# A helical minibinder against a sorbitol PTS component

## The starting interface

The target is a bacterial protein annotated as a glucitol/sorbitol-specific IIBC component of the phosphotransferase system (PTS), and the sequence here may be just one domain of it.

Target sequence: MRRIKMYKSIVIHAGSGGWGGPLTILPTETKHKIVSVTGGGIHPVAAKIAEMTGCEAVDGFSTGVPDAEILVAVVDCGGTARCGVYPKKRILTVNVLPVGKTGPLAQYITEDVYVSAVNESCMQEADGNIPAAEPVPVQRAHTSETPKTKA

Starting design, a 92-residue minibinder: QSYREFIEEVMRRVRADEMSLEDMVQALRDLEREVASIPVRELREYQRLVDLMVAEMFRHMLRKGMPNEDFSRVGRAHDMVKLAVKRRLAAQ

A model of the two together, with the target as the first chain:
């Protein structure tokens, strides 16, 4: 019997002084973990993403999450190598600091995988008239676009 | 400041291709343990130097074509230093 979990998709834009995005966050049965790697627990931005999508927020310092399950990683990177670790794996990355394409992994920091200067006002629900099945440029294709297509 | 000399030597060894992945990870674990003994007024400089060292490590790992798993290991060890410094500063 299939789990019936209704996720919502959102769009995240760069905040003031930010770079990258917009990112479309499309939860699936496999990818629905919002991993906060900012230290000090779950960052408010990660919590807001989880609230809006219905996904689970996870403190990445206390719980290991397999890469295949990570929908988005929320980081507080000031321009170090850490800004590009998740982009290198093509995992959607939200940086709460206003840092653009920089650091030793900058080649992997692209507008289709990374967005910065994000706060809670940078997010909105994806509109129901999004063209059918537009491929998410930074993620593997999925079989459903919104909570299990039931939406 | 003995941590500065240590970090500079690690960066030299990294540039000279004298450090394995395990050596790089261990250097970060050592630096994580030393956070407890760093004077508070030096914690921000300590973190800045560790960040520079890790940037050098990642440039080296890119040149060597190392796999994503190796970047994640160094990145996680770096995160543990950052967390230790954050906890020290928050206790002020």
């Amino acid at each position: 019997m299939r789990r019936i979990k209704m996720y919502k998709s959102i769009v995240i834009h760069a905040g003031s002084g930010g770079w990258g995005g917009p990112l479309t966050i499309l939860p699936t049965e496999t990818k629905h973990k919002i991993v906060s790697v900012t230290g000090g627990g779950i960052h408010p931005v990660a919590a807001k993403i989880a609230e809006m999508t219905g996904c689970e927020a996870v403190d990445g310092f206390s719980t290991g999450v397999p890469d295949a399950e990570i929908l988005v990683a929320v980081v507080d990177c000031g321009g170090t190598a850490r800004c590009g670790v998740y982009p290198k794996k093509r995992i959607l990355t939200v940086n709460v600091l206003p840092v653009g394409k920089t650091g030793p992994l900058a080649q992997y920091i692209t507008e289709d995988v990374y967005v910065s200067a994000v706060n809670e006002s940078c997010m909105q629900e994806a509109d129901g008239n999004i063209p059918a099945a537009e491929p998410v440029p930074v993620q593997r294709a999925h079989t459903s676009e919104t909570p299990k297509t039931k939406a | 400041q003995s941590y500065r000399e240590f970090i500079e030597e690690v960066m030299r060894r990294v540039r000279a291709d004298e450090m394995s992945l395990e050596d790089m990870v261990q250097a970060l674990r050592d630096l994580e343990r030393e956070v407890a003994s760093i004077p508070v007024r030096e914690l921000r400089e300590y973190q800045r130097l560790v960040d520079l060292m890790v940037a050098e490590m990642f440039r080296h790992m890119l040149r060597k074509g190392m796999p994503n798993e190796d970047f994640s290991r160094v990145g996680r060890a770096h995160d543990m230093v950052k967390l230790a410094v954050k906890r020290r500063l928050a206790a002020q």

Every structure and outcome below reflects a computed view of the interface, and none is a laboratory measurement.

The binder meets the target with helices 3 and 4. Binder F58, L62 and F71 cover a largely hydrophobic patch formed by target A81, V85, K88, P104, L105 and Y108. At its edge, binder N68 and S72 hydrogen-bond to target K88 and K89, respectively. Farther along helix 4, binder D79, M80 and L83 gather around target F61, and salt bridges join binder D79 to target R82 and binder K86 to target D76.

## The contact face of helices 3 and 4

The first design combines D51E and K82R. Binder D51 rests against target T80, while binder K82 only grazes target D76. In the prediction, the pair appears to improve binding greatly, and this design becomes the running best.

Binder R82 forms a salt bridge with target D76 and a hydrogen bond to its backbone, despite lying against the like-charged target R82. Binder H78 now touches that target arginine too, while E51 only brushes target T80. The reach and hydrogen-bonding capacity of arginine may help, but the credit cannot be divided between the replacements.

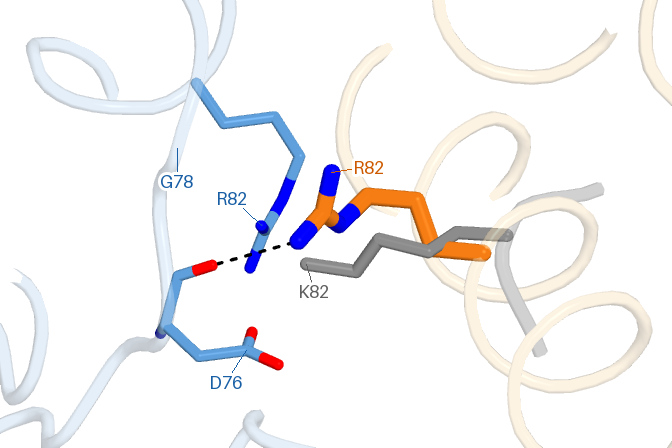
Binder K82R beside target D76, G78 and R82, with the old side chain in gray, the new one in orange and target residues in blue. Each close-up shows one of several predicted models, with close polar atoms joined by dashes; the discussion ignores those that don't recur across predictions.

The next design carries A55K, R76P and L83V. Binder A55 touches target P104, R76 hydrogen-bonds to the backbone of target G60, and L83 lies against target G39 and F61. Of the two, the running best and this variant, the better predicted binder is the running best, by a wide margin.

The variant cannot be placed reliably on the target. Proline may disrupt helix 4, lysine may crowd a site that fits alanine, and valine has less reach than leucine. Any of these could contribute.

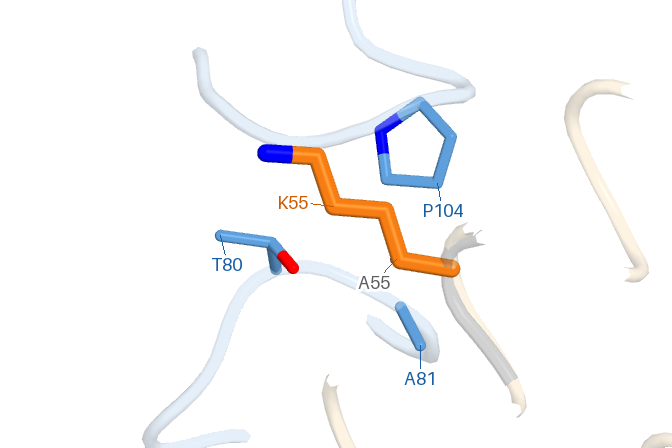
Binder A55K, overlaid on the earlier pose, near target T80, A81 and P104.

F58M and D79Y come together. Binder F58 sits among target A81, V85, P104 and L105, while D79 touches target F61 and pairs with target R82. With these replacements, predicted binding weakens sharply.

No dependable bound arrangement emerges. The likely costs are the loss of a rigid ring from the hydrophobic patch and the exchange of a small charged group for a bulky aromatic one.

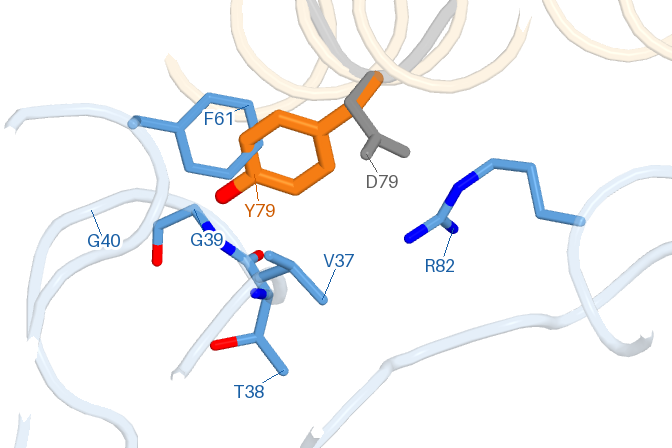
Binder D79Y, overlaid on the earlier pose, with target V37 to G40, F61 and R82.

Another design combines E51F, F58V and H78Y. Binder E51 skims target T80, F58 fills the hydrophobic patch, and H78 leans on target R82. Relative to the running best, this variant is predicted to bind far worse.

The binder also sits differently. Its F51 touches target D76, V96 and L97, V58 meets target P98 and V99, and Y78 touches target L97 and hydrogen-bonds to target D76. Shrinking F58 while adding rings elsewhere may favor this other placement, whose contacts do not seem to compensate.

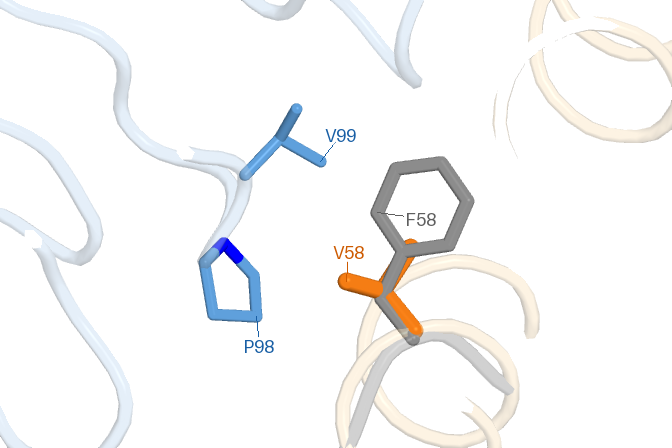
Binder F58V near target P98 and V99, with the old binder overlaid on the new pose.

## Helix 2

R33A replaces a binder arginine that has no lasting contact with the target. It appears to have essentially no effect on modelled binding, and the running best keeps R33. The alanine makes no regular contact either, which suggests that this side chain matters little to the interface.

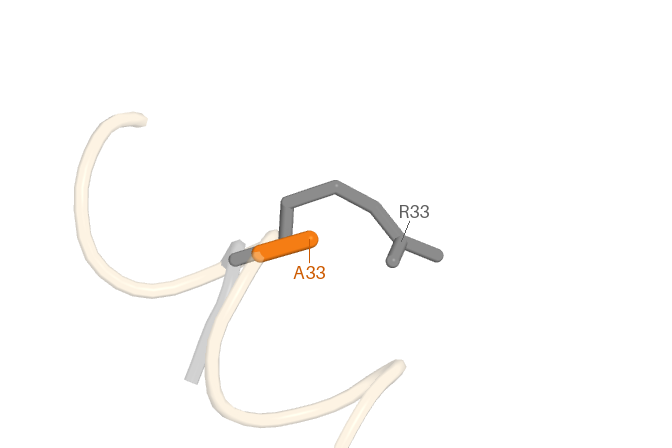
Binder R33A, with no target residue near enough to draw.

## The hydrophobic patch and the surface around target F61

F71A is paired with D79I. Binder F71 lies against target K88 and L105, and D79 contacts target F61 and R82. Between this variant and the running best, the prediction strongly favors the running best.

The variant's position on the target is uncertain. Alanine presumably leaves a gap where the ring was, and isoleucine cannot form the salt bridge, but their separate costs are unknown.

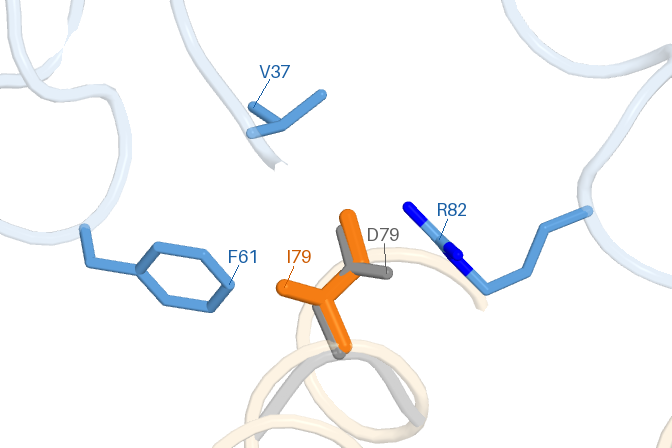
Binder D79I, overlaid on the earlier pose, beside target V37, F61 and R82.

L62A alone shortens a helix 3 side chain that touches target L105 and Y108. With L62A, computed binding weakens greatly.

No well-defined complex is predicted. Since nothing else changes, the loss belongs to this position. Leucine probably covers nonpolar target surface that a methyl group cannot reach.

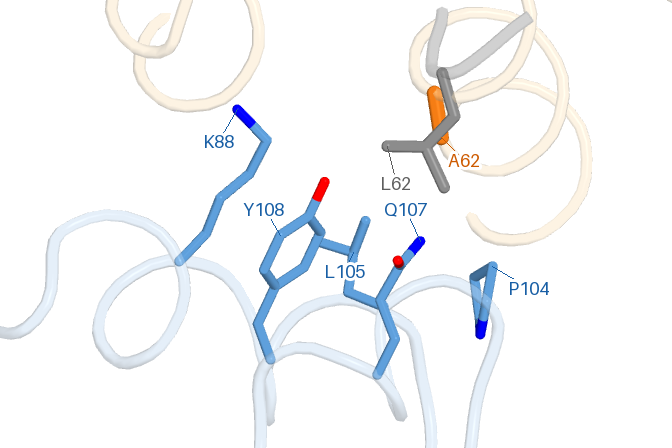
Binder L62A with target K88, P104, L105, Q107 and Y108.

R76S and K86Y both alter helix 4. Binder R76 hydrogen-bonds to the backbone of target G60, while K86 bonds to the backbone of target T38 and pairs with target D76. Relative to the running best, this design is expected to bind much worse.

Binder S76 holds no steady contact. Y86 rests on target T38 and G39 and hydrogen-bonds to target D76, but a neutral phenol cannot replace lysine's charge. The missing salt bridge and backbone hydrogen bonds are all plausible causes.

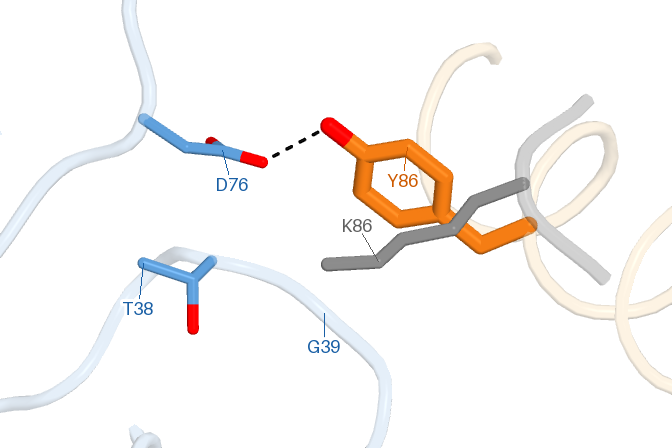
Binder K86Y beside target T38, G39 and D76.

S72Y, D79M and R82E change polar residues along the same helix. Binder S72 hydrogen-bonds to target K89, binder D79 pairs with target R82, and binder R82 pairs with target D76. Together the replacements appear to leave predicted binding about the same, and they are not carried forward.

Binder Y72 now lies on target V85 and Y86, M79 spreads across target V37, T38, F61 and R82, and E82 just grazes target R82. Elsewhere, binder E51 gains a hydrogen bond to target T80, F58 reaches target R82 and R76 reaches target F61, while K86 loses its bond to target T38. New packing may offset the lost salt bridges, which are dispensable at least in this combination.

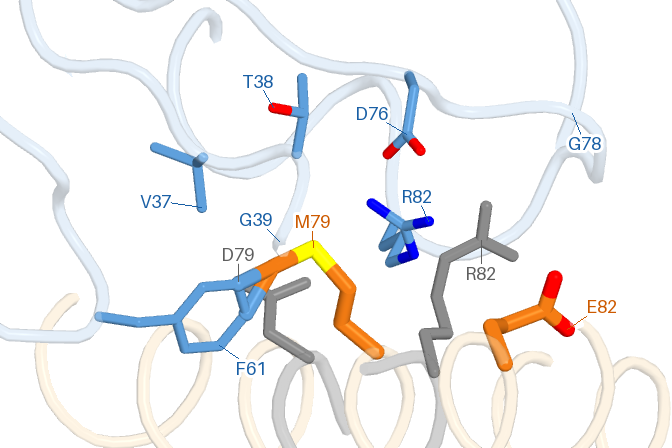
Binder D79M and R82E among target V37, T38, F61, D76 and R82.

F71Y comes with D79K, changing the binder ring that touches target K88 and L105 and the aspartate beside target F61 and R82. Of the two designs, the running best is by far the better predicted binder.

The variant has no trustworthy placement from which to read contacts. Lysine would bring a positive charge toward target R82, so repulsion is a reasonable guess, and the added hydroxyl at binder position 71 may also fit poorly.

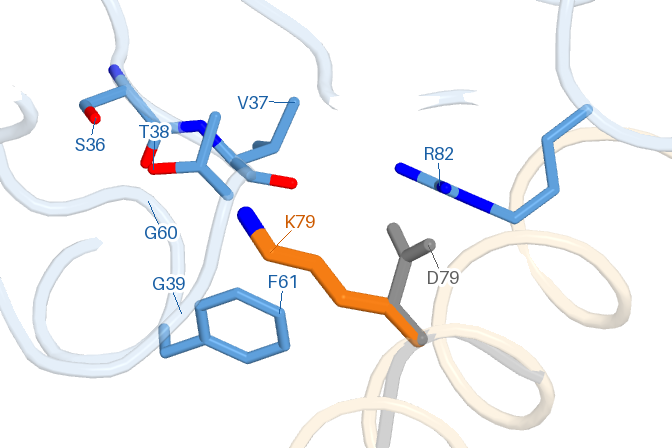
Binder D79K, overlaid on the earlier pose, near target V37, T38, F61 and R82.

## The surface around target T80, A81 and V85

F58Y adds a hydroxyl to the binder ring nestled among target A81, V85, P104 and L105. With F58Y, modelled binding weakens.

Tyrosine touches the same residues, so the contacts alone do not explain the loss. A likely reason is the cost of partly burying a polar group among nonpolar side chains.

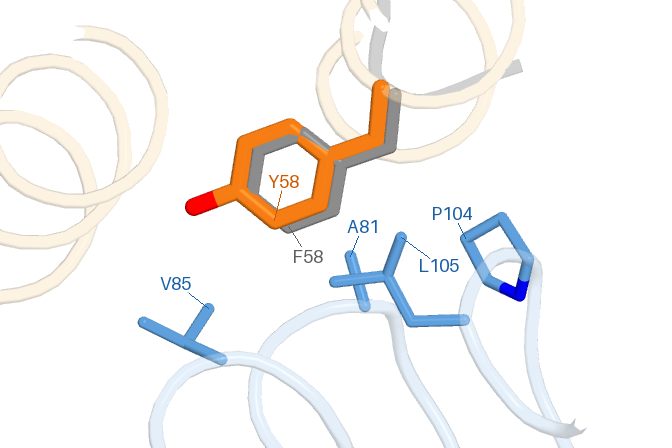
Binder F58Y among target A81, V85, P104 and L105.

E51T replaces the binder glutamate that lightly brushes target T80. Relative to the running best, E51T is predicted to bind far worse.

Threonine makes fuller contact with target T80, so lost contact is no explanation. Its branched side chain suits a helix less well than glutamate does, and it removes a negative charge. Either might matter.

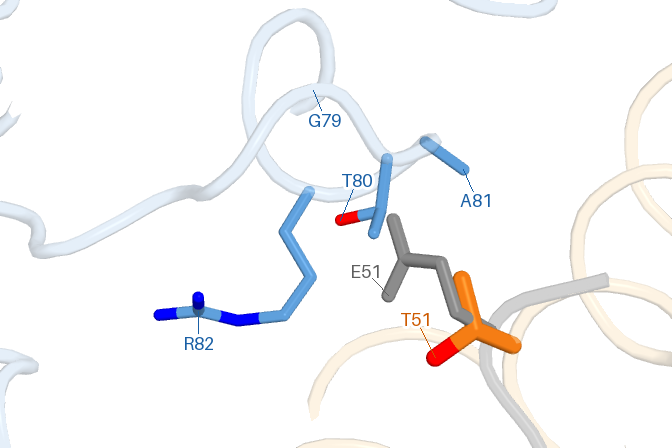
Binder E51T beside target G79, T80, A81 and R82.

V50I and L52E in helix 3 accompany G75A in helix 4. None of the old residues touches the target consistently. The combination appears to improve predicted binding, and it becomes the running best.

Binder I50 and E52 still make no regular contact, but A75 now meets target V85. Alanine may fill a small gap and also steady the helix, where glycine is flexible. The other replacements could contribute through the binder's own fold.

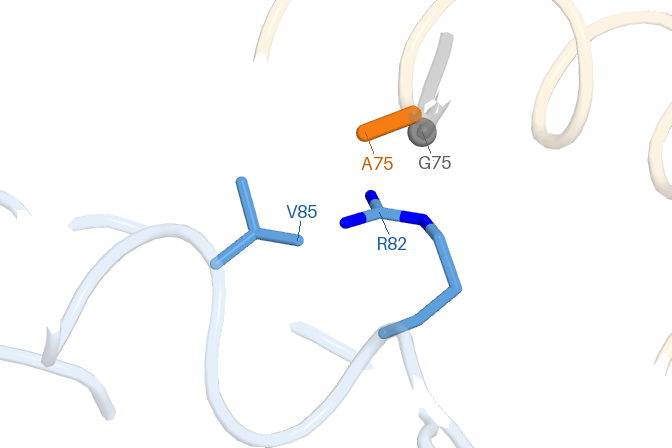
Binder G75A near target R82 and V85.

## Helix 1 and the face of helix 4

E8A replaces a helix 1 glutamate that lies outside the interface. Of the two, the running best and the E8A variant, the better computed binder is the variant, which takes over as the running best.

Binder A8 does not engage the target either, but the interface shifts. Binder V54 gains contact with target A81, and A55 with target T80 and A81. Binder R76 and R82 lose their hydrogen bonds to the target backbone, and L83 leaves target G39. The effect is presumably indirect, and the contacts do not reveal how it arises.

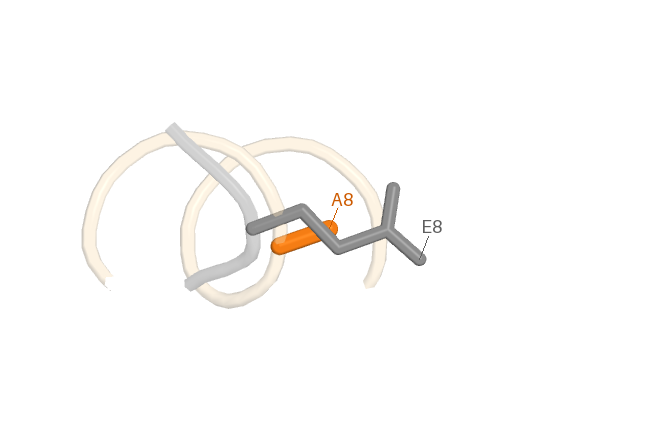
Binder E8A, with no target residue close enough to show.

R76E, D79G and L83Y are made together. Binder R76 now has no stable target partner, D79 touches target F61 and pairs with target R82, and L83 also rests on target F61. With these replacements, predicted binding weakens severely.

No reliable complex is obtained. Glycine removes the salt bridge without offering any packing in return and may loosen the helix. The charge reversal and the larger ring could add to the cost.

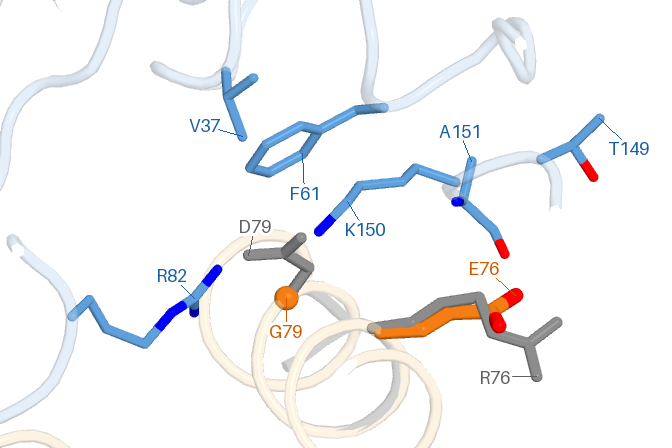
Binder R76E and D79G, overlaid on the earlier pose, with target residues including V37, F61 and R82.

## The whole interface

The best design overall carries E8A, V50I, D51E, L52E, G75A and K82R. It is predicted to bind far better than the starting design, and its interface is modelled with confidence.

Final sequence: QSYREFIAEVMRRVRADEMSLEDMVQALRDLEREVASIPVRELREYQRLIEEMVAEMFRHMLRKGMPNEDFSRVARAHDMVRLAVKRRLAAQ

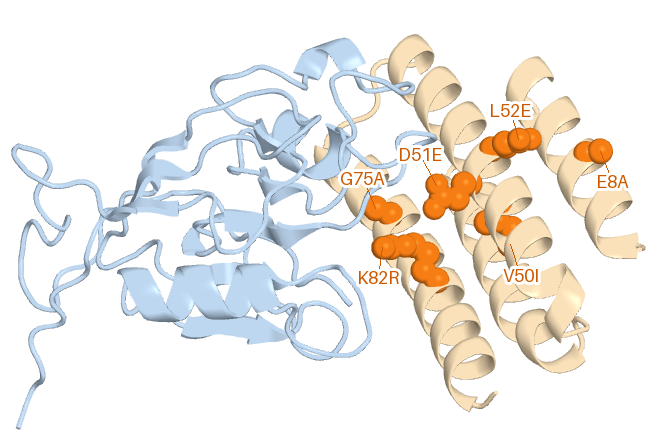
The final complex, with the target in pale blue, the binder in pale orange and side chains that differ from the start as orange spheres.

On the target's hydrophobic patch, the predictions favor substantial nonpolar side chains. Single replacements support phenylalanine over tyrosine at binder position 58 and leucine over alanine at 62. Binder F71 and the small A55 and A75 complete this surface, though the evidence for them comes only from combined replacements. Beside target T80, glutamate is strongly favored over threonine at binder position 51.

Along helix 4, the favored design sets binder D79 against target R82, binder R82 and K86 against target D76, and binder L83 against target F61. Binder N68 and S72 keep their hydrogen bonds to target K88 and K89. Methionine at binder position 79 is tolerated alongside S72Y and R82E, so packing may be able to stand in for some charge pairing.

The predictions argue against shrinking the hydrophobic anchors or making them more polar. With less certainty, because the replacements come in groups, they also disfavor proline or added glycine in helix 4, a lysine at binder position 79, and the loss of binder K86. Positions outside the interface deserve attention as well, since E8A alone improves predicted binding.